Student: The target is pyridoxal phosphate homeostasis protein from Actinomycetota, and the binder is a 66-residue minibinder.

Target sequence: MTGTVADRLDVVRARLAAAGAEPGSIQVLAVTKGFGPDVVRAAGAHGLVDVGENYAQEMLAKVDALADLSPAPRWHAIGRLQRNKVRQIAPHVHLWQSVDRLPLGEEIARRAPGARVLVQVDATDEPGKGGCPLAELDRLVGSLIDLGLDVDGLMTVGPTDPEVDPRPAFDRVRAARDRLGLRTLSMGMSRDLEAAVACGTTMVRLGTALFGPRRVSPPGAK

Starting design: MKISRSEGLIELSKVQAVDRGAKDKLRANAGRYSPEELERRLAGIAAEAKVKRAKIWARVRPEDDQ

Predicted starting complex, target first:
Amino acid sequence: MTGTVADRLDVVRARLAAAGAEPGSIQVLAVTKGFGPDVVRAAGAHGLVDVGENYAQEMLAKVDALADLSPAPRWHAIGRLQRNKVRQIAPHVHLWQSVDRLPLGEEIARRAPGARVLVQVDATDEPGKGGCPLAELDRLVGSLIDLGLDVDGLMTVGPTDPEVDPRPAFDRVRAARDRLGLRTLSMGMSRDLEAAVACGTTMVRLGTALFGPRRVSPPGAK
Amino acid sequence: MKISRSEGLIELSKVQAVDRGAKDKLRANAGRYSPEELERRLAGIAAEAKVKRAKIWARVRPEDDQ
């Protein structure tokens, strides 16, 4: 598993370049949910220090398992979060990417004053998908800034249906980032990477493209 | 003179960027300060930003949604 990260990362970098990205212009977030802590070590050995986790308890377990690692990984919270999970991970989170409602932002501001956040935007109108509707975005961003949070940019997840062109959704989020004078665009995953580059992403979130498919055996089998 | 909410949000984003830059510079020099002095300096930067935000909000038209 970890022995192929260099090869997979080479492929990812080639895809980014072929899509028109300047070398090093797009940050690669290593999404490690469902993998063990060894993939974090392998990613770090290849210069990927930004690591994304969906679930608080999985992040905390990896923080504990990787306490010897220096420098520590920069942890990004990219999954749906609830109030008590904020407190538990607040000491470890470098970037909160999934803020999509004011009560979540209020909890983050309380537990991690001045934290850096991205607002997650729903630009696809899919039921059950996280994200702030575009119509409510400006008000949410203003409220989060007024709480003292560092609103660094926007995040979005492209359409679930692979037959749907992701570019209109990505373009809407980029336009909103530009209008609001923000910096980071976190959009693009394994399947829609090239479209995200074409629409001006600054960060892509990659799991299987870096680590391959998850093994079916439980990680805790020891 | 009053400004629209969208104009106010652009100004708020600029205040945030200046605040971020000042904090980043201070953290890059964190070894020059005790933990208490670092906290005090960070709080001062945040307090300045809070004053600027309040002035911007005072100029935003009520009920103007974007």

How does the starting design sit on the target?

Tutor: Its placement is uncertain, so none of its residues can be assigned a target partner. Nothing here is measured: structures and binding effects alike are computational predictions. Each trial edits the working design, meaning the best so far, and is compared with it.

Student: Does p.Gln16Tyr, in the binder's first helix, make it bind more tightly or more loosely?

Tutor: More loosely, by prediction. The binder's position remains unresolved with the aromatic side chain, so contacts offer no explanation.

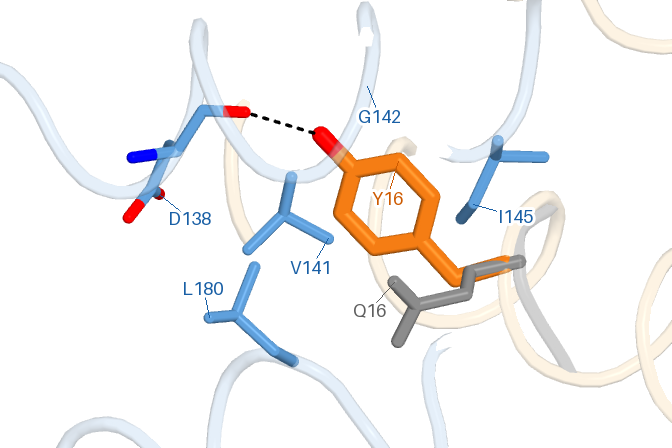
Overlay for p.Gln16Tyr, with the old side chain gray, the new one orange, and target residues including Val141 and Ile145 blue. Only one of the repeated predictions is pictured each time, with dashes for its possible hydrogen bonds; the description keeps to bonds found in a majority of the models.

Student: Does p.Ser13Gly, on the same helix, compromise recognition?

Tutor: Yes, predicted recognition suffers, and placement stays uncertain. Glycine's flexibility may destabilize the helix.

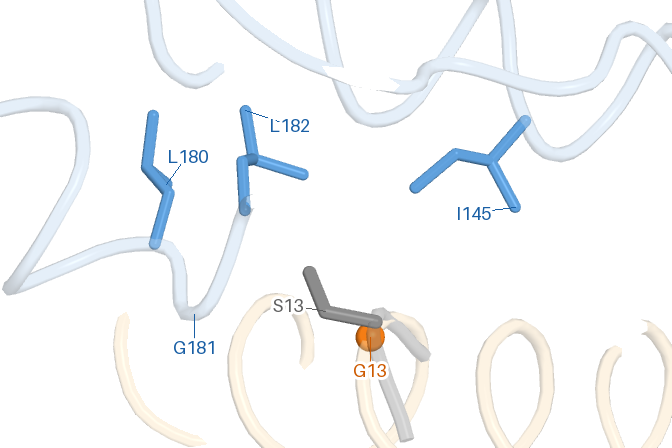
The p.Ser13Gly edit with target Ile145, Leu180, Gly181 and Leu182.

Student: Would p.Gln16Phe hurt the binder's grip?

Tutor: Yes, it is expected to weaken binding, again with no reliable contacts. Like tyrosine, phenylalanine replaces an amide with a bulky ring, which may suit this position poorly.

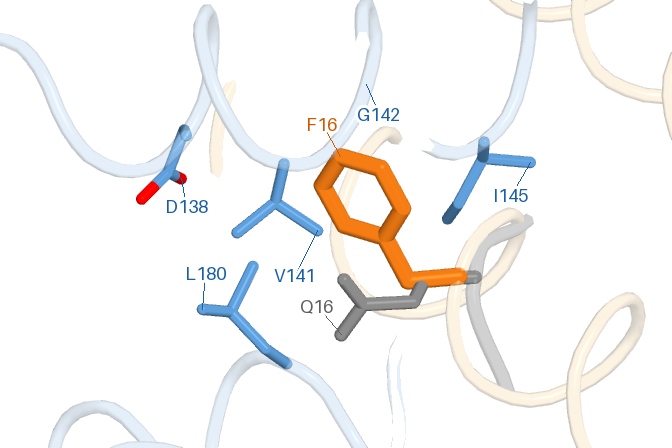
Overlay for p.Gln16Phe with target Val141, Gly142 and Ile145.

Student: Is p.Leu9His, earlier in that helix, an improvement?

Tutor: No, a predicted regression. The binder finds no clear seat, so a preference for nonpolar side chains here is only a guess.

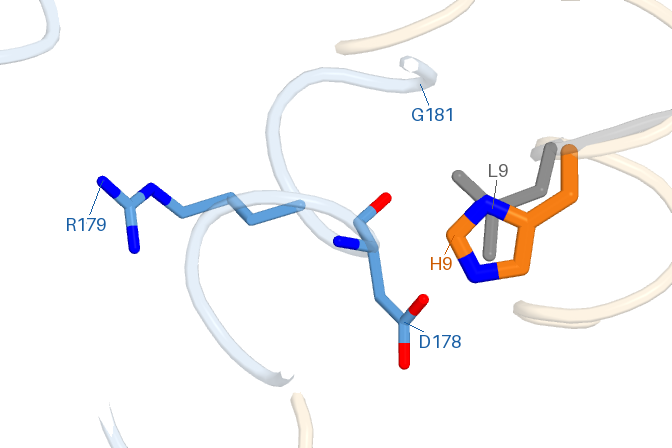
Overlay for p.Leu9His with target Asp178, Arg179 and Gly181.

Student: What's p.Leu12Tyr, a turn further along, likely to do to binding?

Tutor: Likely diminish it. Tyrosine is larger and more polar than leucine, but without a dependable arrangement the cause is unclear.

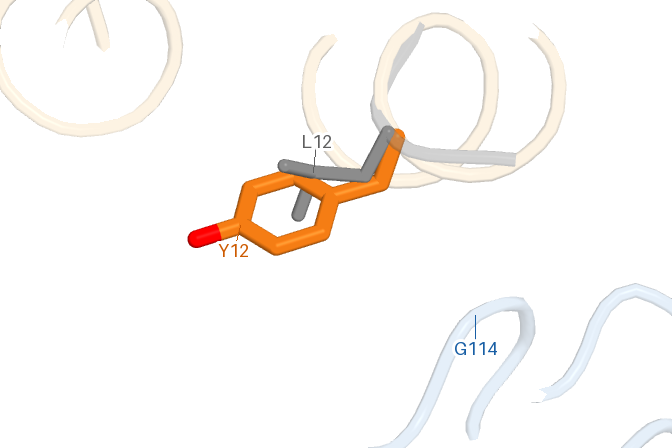
Overlay for p.Leu12Tyr with target Gly114.

Student: Could p.Arg20Met, also in the first helix, cost some grip?

Tutor: Yes, the modelled grip loosens. The lost positive charge may matter, though the docking is too uncertain to tell.

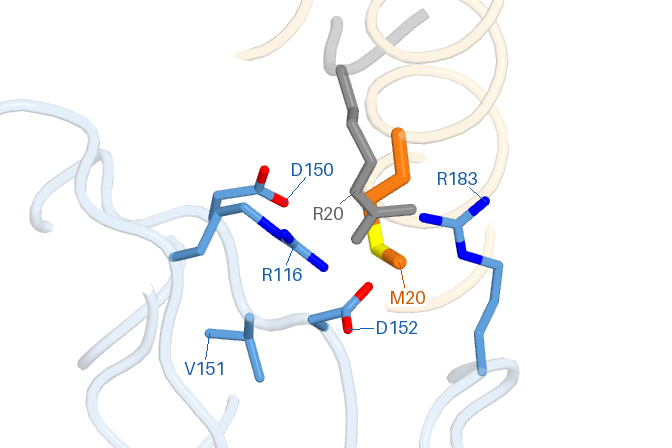
The p.Arg20Met edit with target Arg116, Asp150, Asp152 and Arg183.

Student: Is binding tighter or looser with p.Leu9Arg?

Tutor: Looser, the prediction says, with placement still unsettled. Arginine and histidine both add polarity, which this position may dislike.

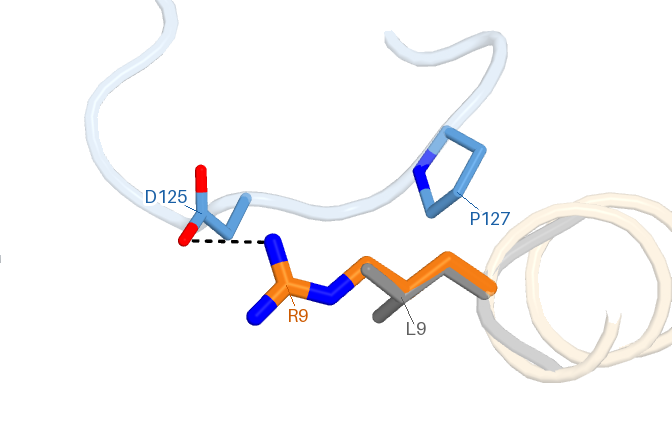
Overlay for p.Leu9Arg with target Asp125 and Pro127.

Student: Does p.Arg20Pro compromise recognition?

Tutor: Yes, computed recognition is poorer, and no trustworthy interface appears. Proline removes the charge, as methionine does, and could also distort the helix.

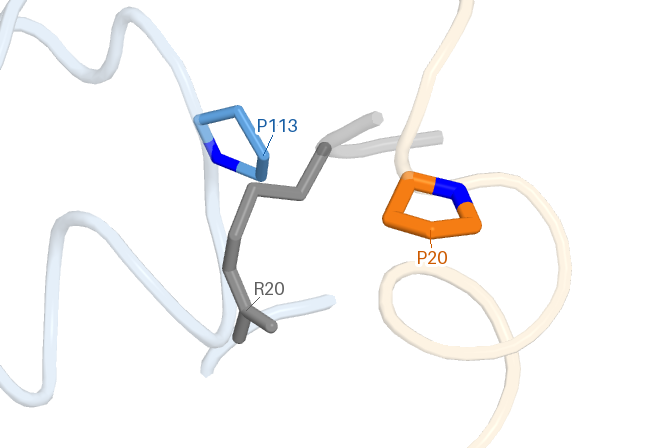
Overlay for p.Arg20Pro with target Pro113.

Student: Would p.Arg5Glu, reversing a charge near the start of the helix, hurt the grip?

Tutor: Yes, it is predicted to weaken binding. Glu5 has no dependable partners that would explain why.

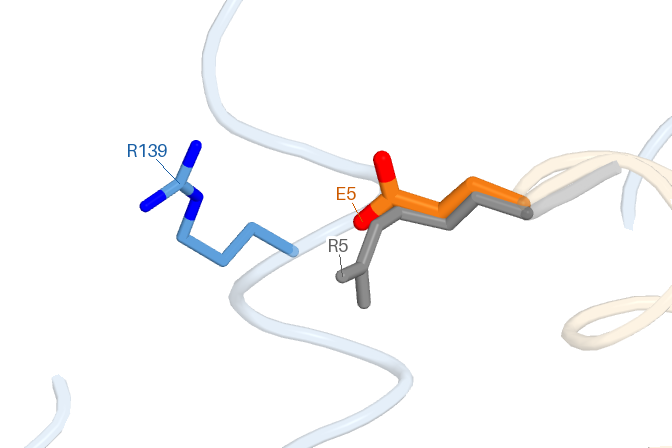
The p.Arg5Glu edit with target Arg139.

Student: Does p.Gln16Asn improve binding?

Tutor: No, it is a computed regression, with the binder's position still in doubt. Asparagine keeps the amide on a shorter chain, so reach may matter. The starting sequence remains the working design.

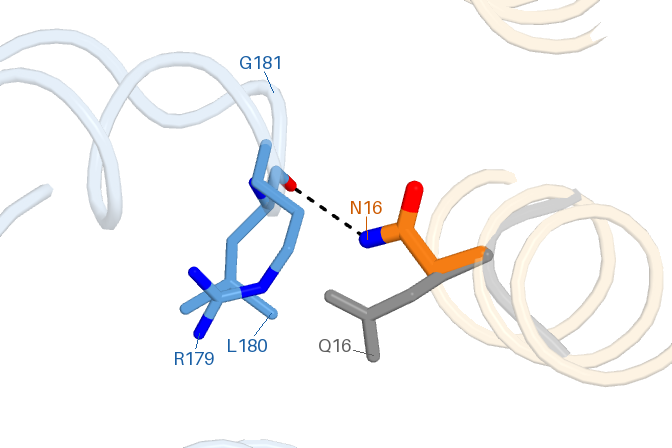
Overlay for p.Gln16Asn with target Arg179, Leu180 and Gly181.

Student: Binder Asp19, in the first helix, likewise has no assignable partner. What's p.Asp19Ala likely to do?

Tutor: Likely enhance binding, and the edit joins the working design. The binder now takes a defined position, although Ala19 makes no consistent target contact. The benefit may be indirect: alanine favors helices more than aspartate does, and it removes a negative charge.

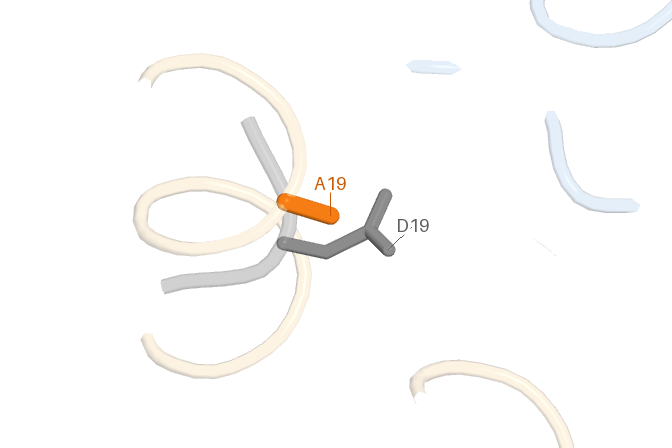
The p.Asp19Ala edit, with no target residue near enough to draw.

Student: In that arrangement, binder Arg20 forms salt bridges with target Asp150 and Asp152, rests against Asp150 and Arg116, and lies near the positive charges of Arg116 and Arg183. Could p.Arg20Gln cost some grip?

Tutor: Yes, the predicted grip loosens greatly, and the defined placement disappears. Neutral glutamine cannot form salt bridges, which apparently outweigh any repulsion from the target's arginines.

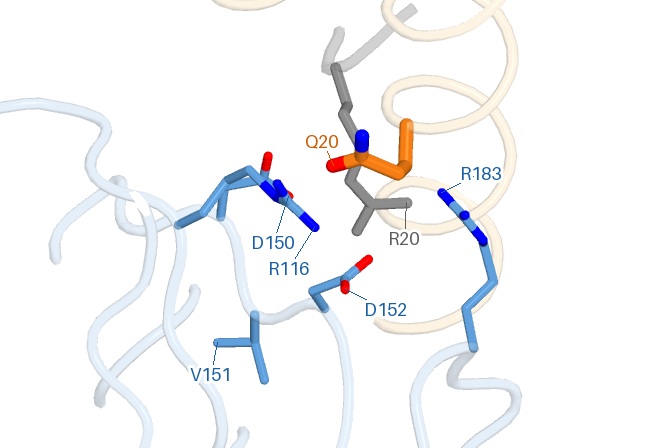
The p.Arg20Gln edit with target Arg116, Asp150, Asp152 and Arg183.

Student: Binder Asp24, a turn along, makes a salt bridge with target Arg116. Does the p.Asp24Ala variant bind more tightly or more loosely?

Tutor: More loosely in the model, and its position becomes uncertain. That charge pair probably helps hold the helix in place.

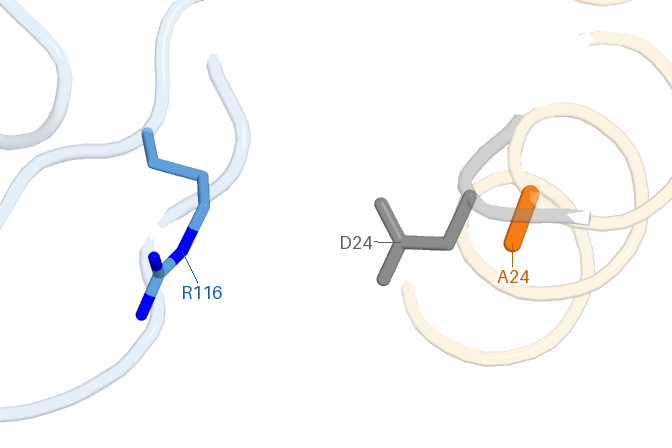
The p.Asp24Ala edit with target Arg116.

Student: Binder Arg5 only grazes target Asp138 and Arg139. Does p.Arg5Lys compromise recognition?

Tutor: No, predicted recognition is about the same. Lys5 sits near the like charge of target Arg139. Elsewhere, binder Gln16 gains contact with target Asp150, and binder Arg20 hydrogen-bonds to the backbone of target Val151. These bring no clear net benefit, and the working design keeps Arg5.

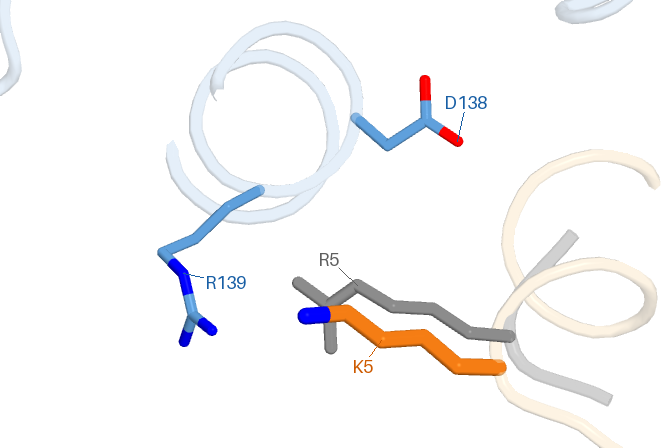
The p.Arg5Lys edit with target Asp138 and Arg139.

Student: Binder Ser13 hydrogen-bonds to the backbone of target Leu180. Would p.Ser13Tyr hurt the grip?

Tutor: Yes, binding is expected to weaken, and the binder can no longer be placed reliably. The ring may be too large for the space that serine occupies.

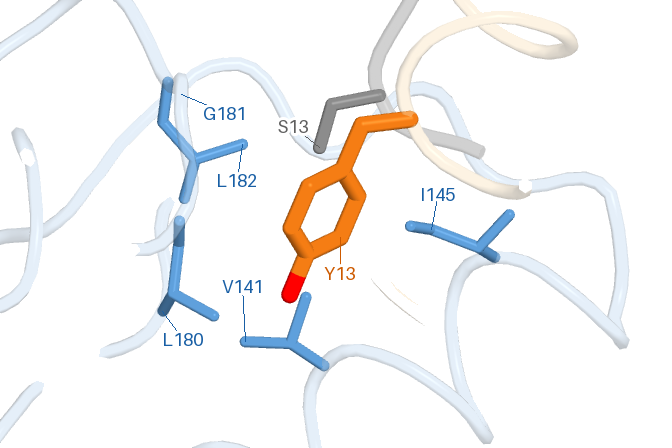
The p.Ser13Tyr edit with target Val141, Ile145, Leu180 and Leu182.

Student: Is p.Ser13Val, replacing that same hydrogen-bonding serine, an improvement?

Tutor: Yes, a large predicted improvement, carried forward alongside p.Asp19Ala. Val13 gives up the hydrogen bond and nestles against target Leu182. Binder Leu9 gains contact with target Val141, and binder Ile10 with target Leu180, while binder Trp57 loses contact with target Gly142. This spot seems to suit a compact hydrophobic group: glycine offers nothing to bury, serine is polar, and tyrosine is probably too bulky.

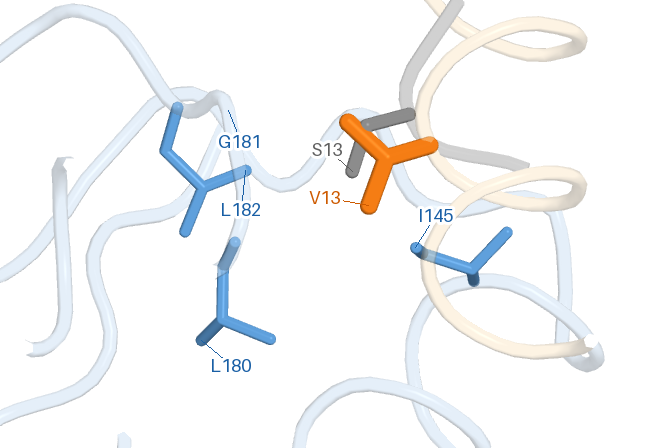
The p.Ser13Val edit with target Ile145, Leu180, Gly181 and Leu182.

Student: Binder Gln16 lies against target Ile145 and Val151 and hydrogen-bonds to the Val151 backbone. What's p.Gln16Arg likely to do?

Tutor: Likely diminish binding sharply, leaving no reliable interface. Since tyrosine, phenylalanine and asparagine also fare worse, albeit in the starting design, glutamine may have just the length and polar tip to reach that backbone.

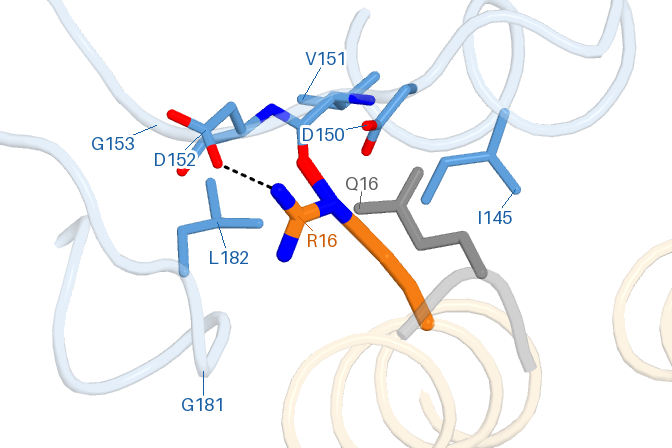
The p.Gln16Arg edit with target Ile145, Asp150, Val151 and Asp152.

Student: Binder Leu9 touches target Asp138, Val141 and Leu180. Could p.Leu9Val cost some grip?

Tutor: No, the modelled grip tightens, and the edit is kept. Val9 still touches target Asp138 and Val141 but trades Leu180 for Gly142. Binder Arg5 now rests against target Arg139, binder Ser6 hydrogen-bonds to target Asp138, and binder Leu12 meets target Gly142.

Meanwhile, binder Arg20 loses its salt bridge to target Asp152, its packing against Asp150 and its closeness to the charge of Arg116. A smaller side chain that stays nonpolar, unlike histidine or arginine, may let the binder's helix settle closer to the target's.

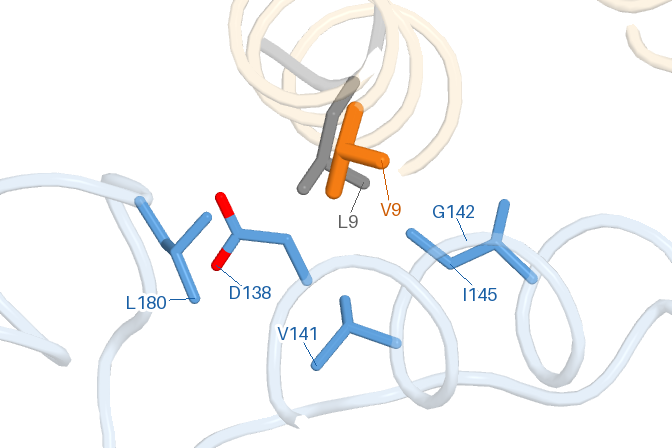
The p.Leu9Val edit with target Asp138, Val141, Gly142 and Leu180.

Student: Which design comes out best overall?

Tutor: The one carrying p.Leu9Val + p.Ser13Val + p.Asp19Ala. It ranks far above the start in predicted binding, and its interface is modelled with confidence.

Its sequence is: MKISRSEGVIELVKVQAVARGAKDKLRANAGRYSPEELERRLAGIAAEAKVKRAKIWARVRPEDDQ

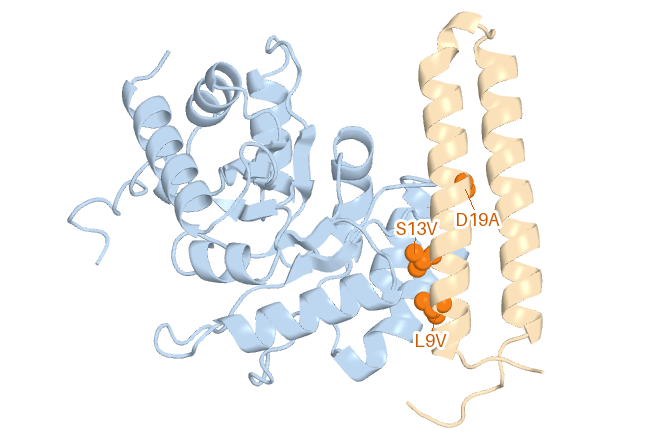
The final complex, with the target pale blue, the binder pale orange, and the side chains from p.Leu9Val + p.Ser13Val + p.Asp19Ala as orange spheres.

Student: So what does this target want from a binder?

Tutor: The predictions favor a helix with a close-fitting hydrophobic face. Binder Val9 and Leu12 together cover the target helix at Asp138, Val141, Gly142 and Ile145, while binder Ile10 and Val13 meet target Leu180 and Leu182, respectively. Compact, nonpolar valine is the best residue tried at both positions 9 and 13.

Polar contacts surround that face. The predictions favor glutamine at binder position 16, bonding to the backbone of target Val151, and arginine at 20, pairing with target Asp150. Alanine is preferred to aspartate at 19, probably for indirect reasons. Aspartate beats alanine at 24 where tested, although its salt bridge is not among the final contacts.

Other contacts are never tested by an edit, so their worth is less certain. Binder Ser6 hydrogen-bonds to target Asp138. From the binder's second helix, Arg53 forms a salt bridge and Trp57 a hydrogen bond with target Asp146, and binder Glu63, in a loop, pairs with target Arg139.

On the binder, the predictions argue against the aromatic rings tried at 12, 13 and 16, histidine or arginine at 9, glycine at 13 and glutamate at 5. They also disfavor shortening Gln16, replacing it with arginine, or removing the positive charge at 20.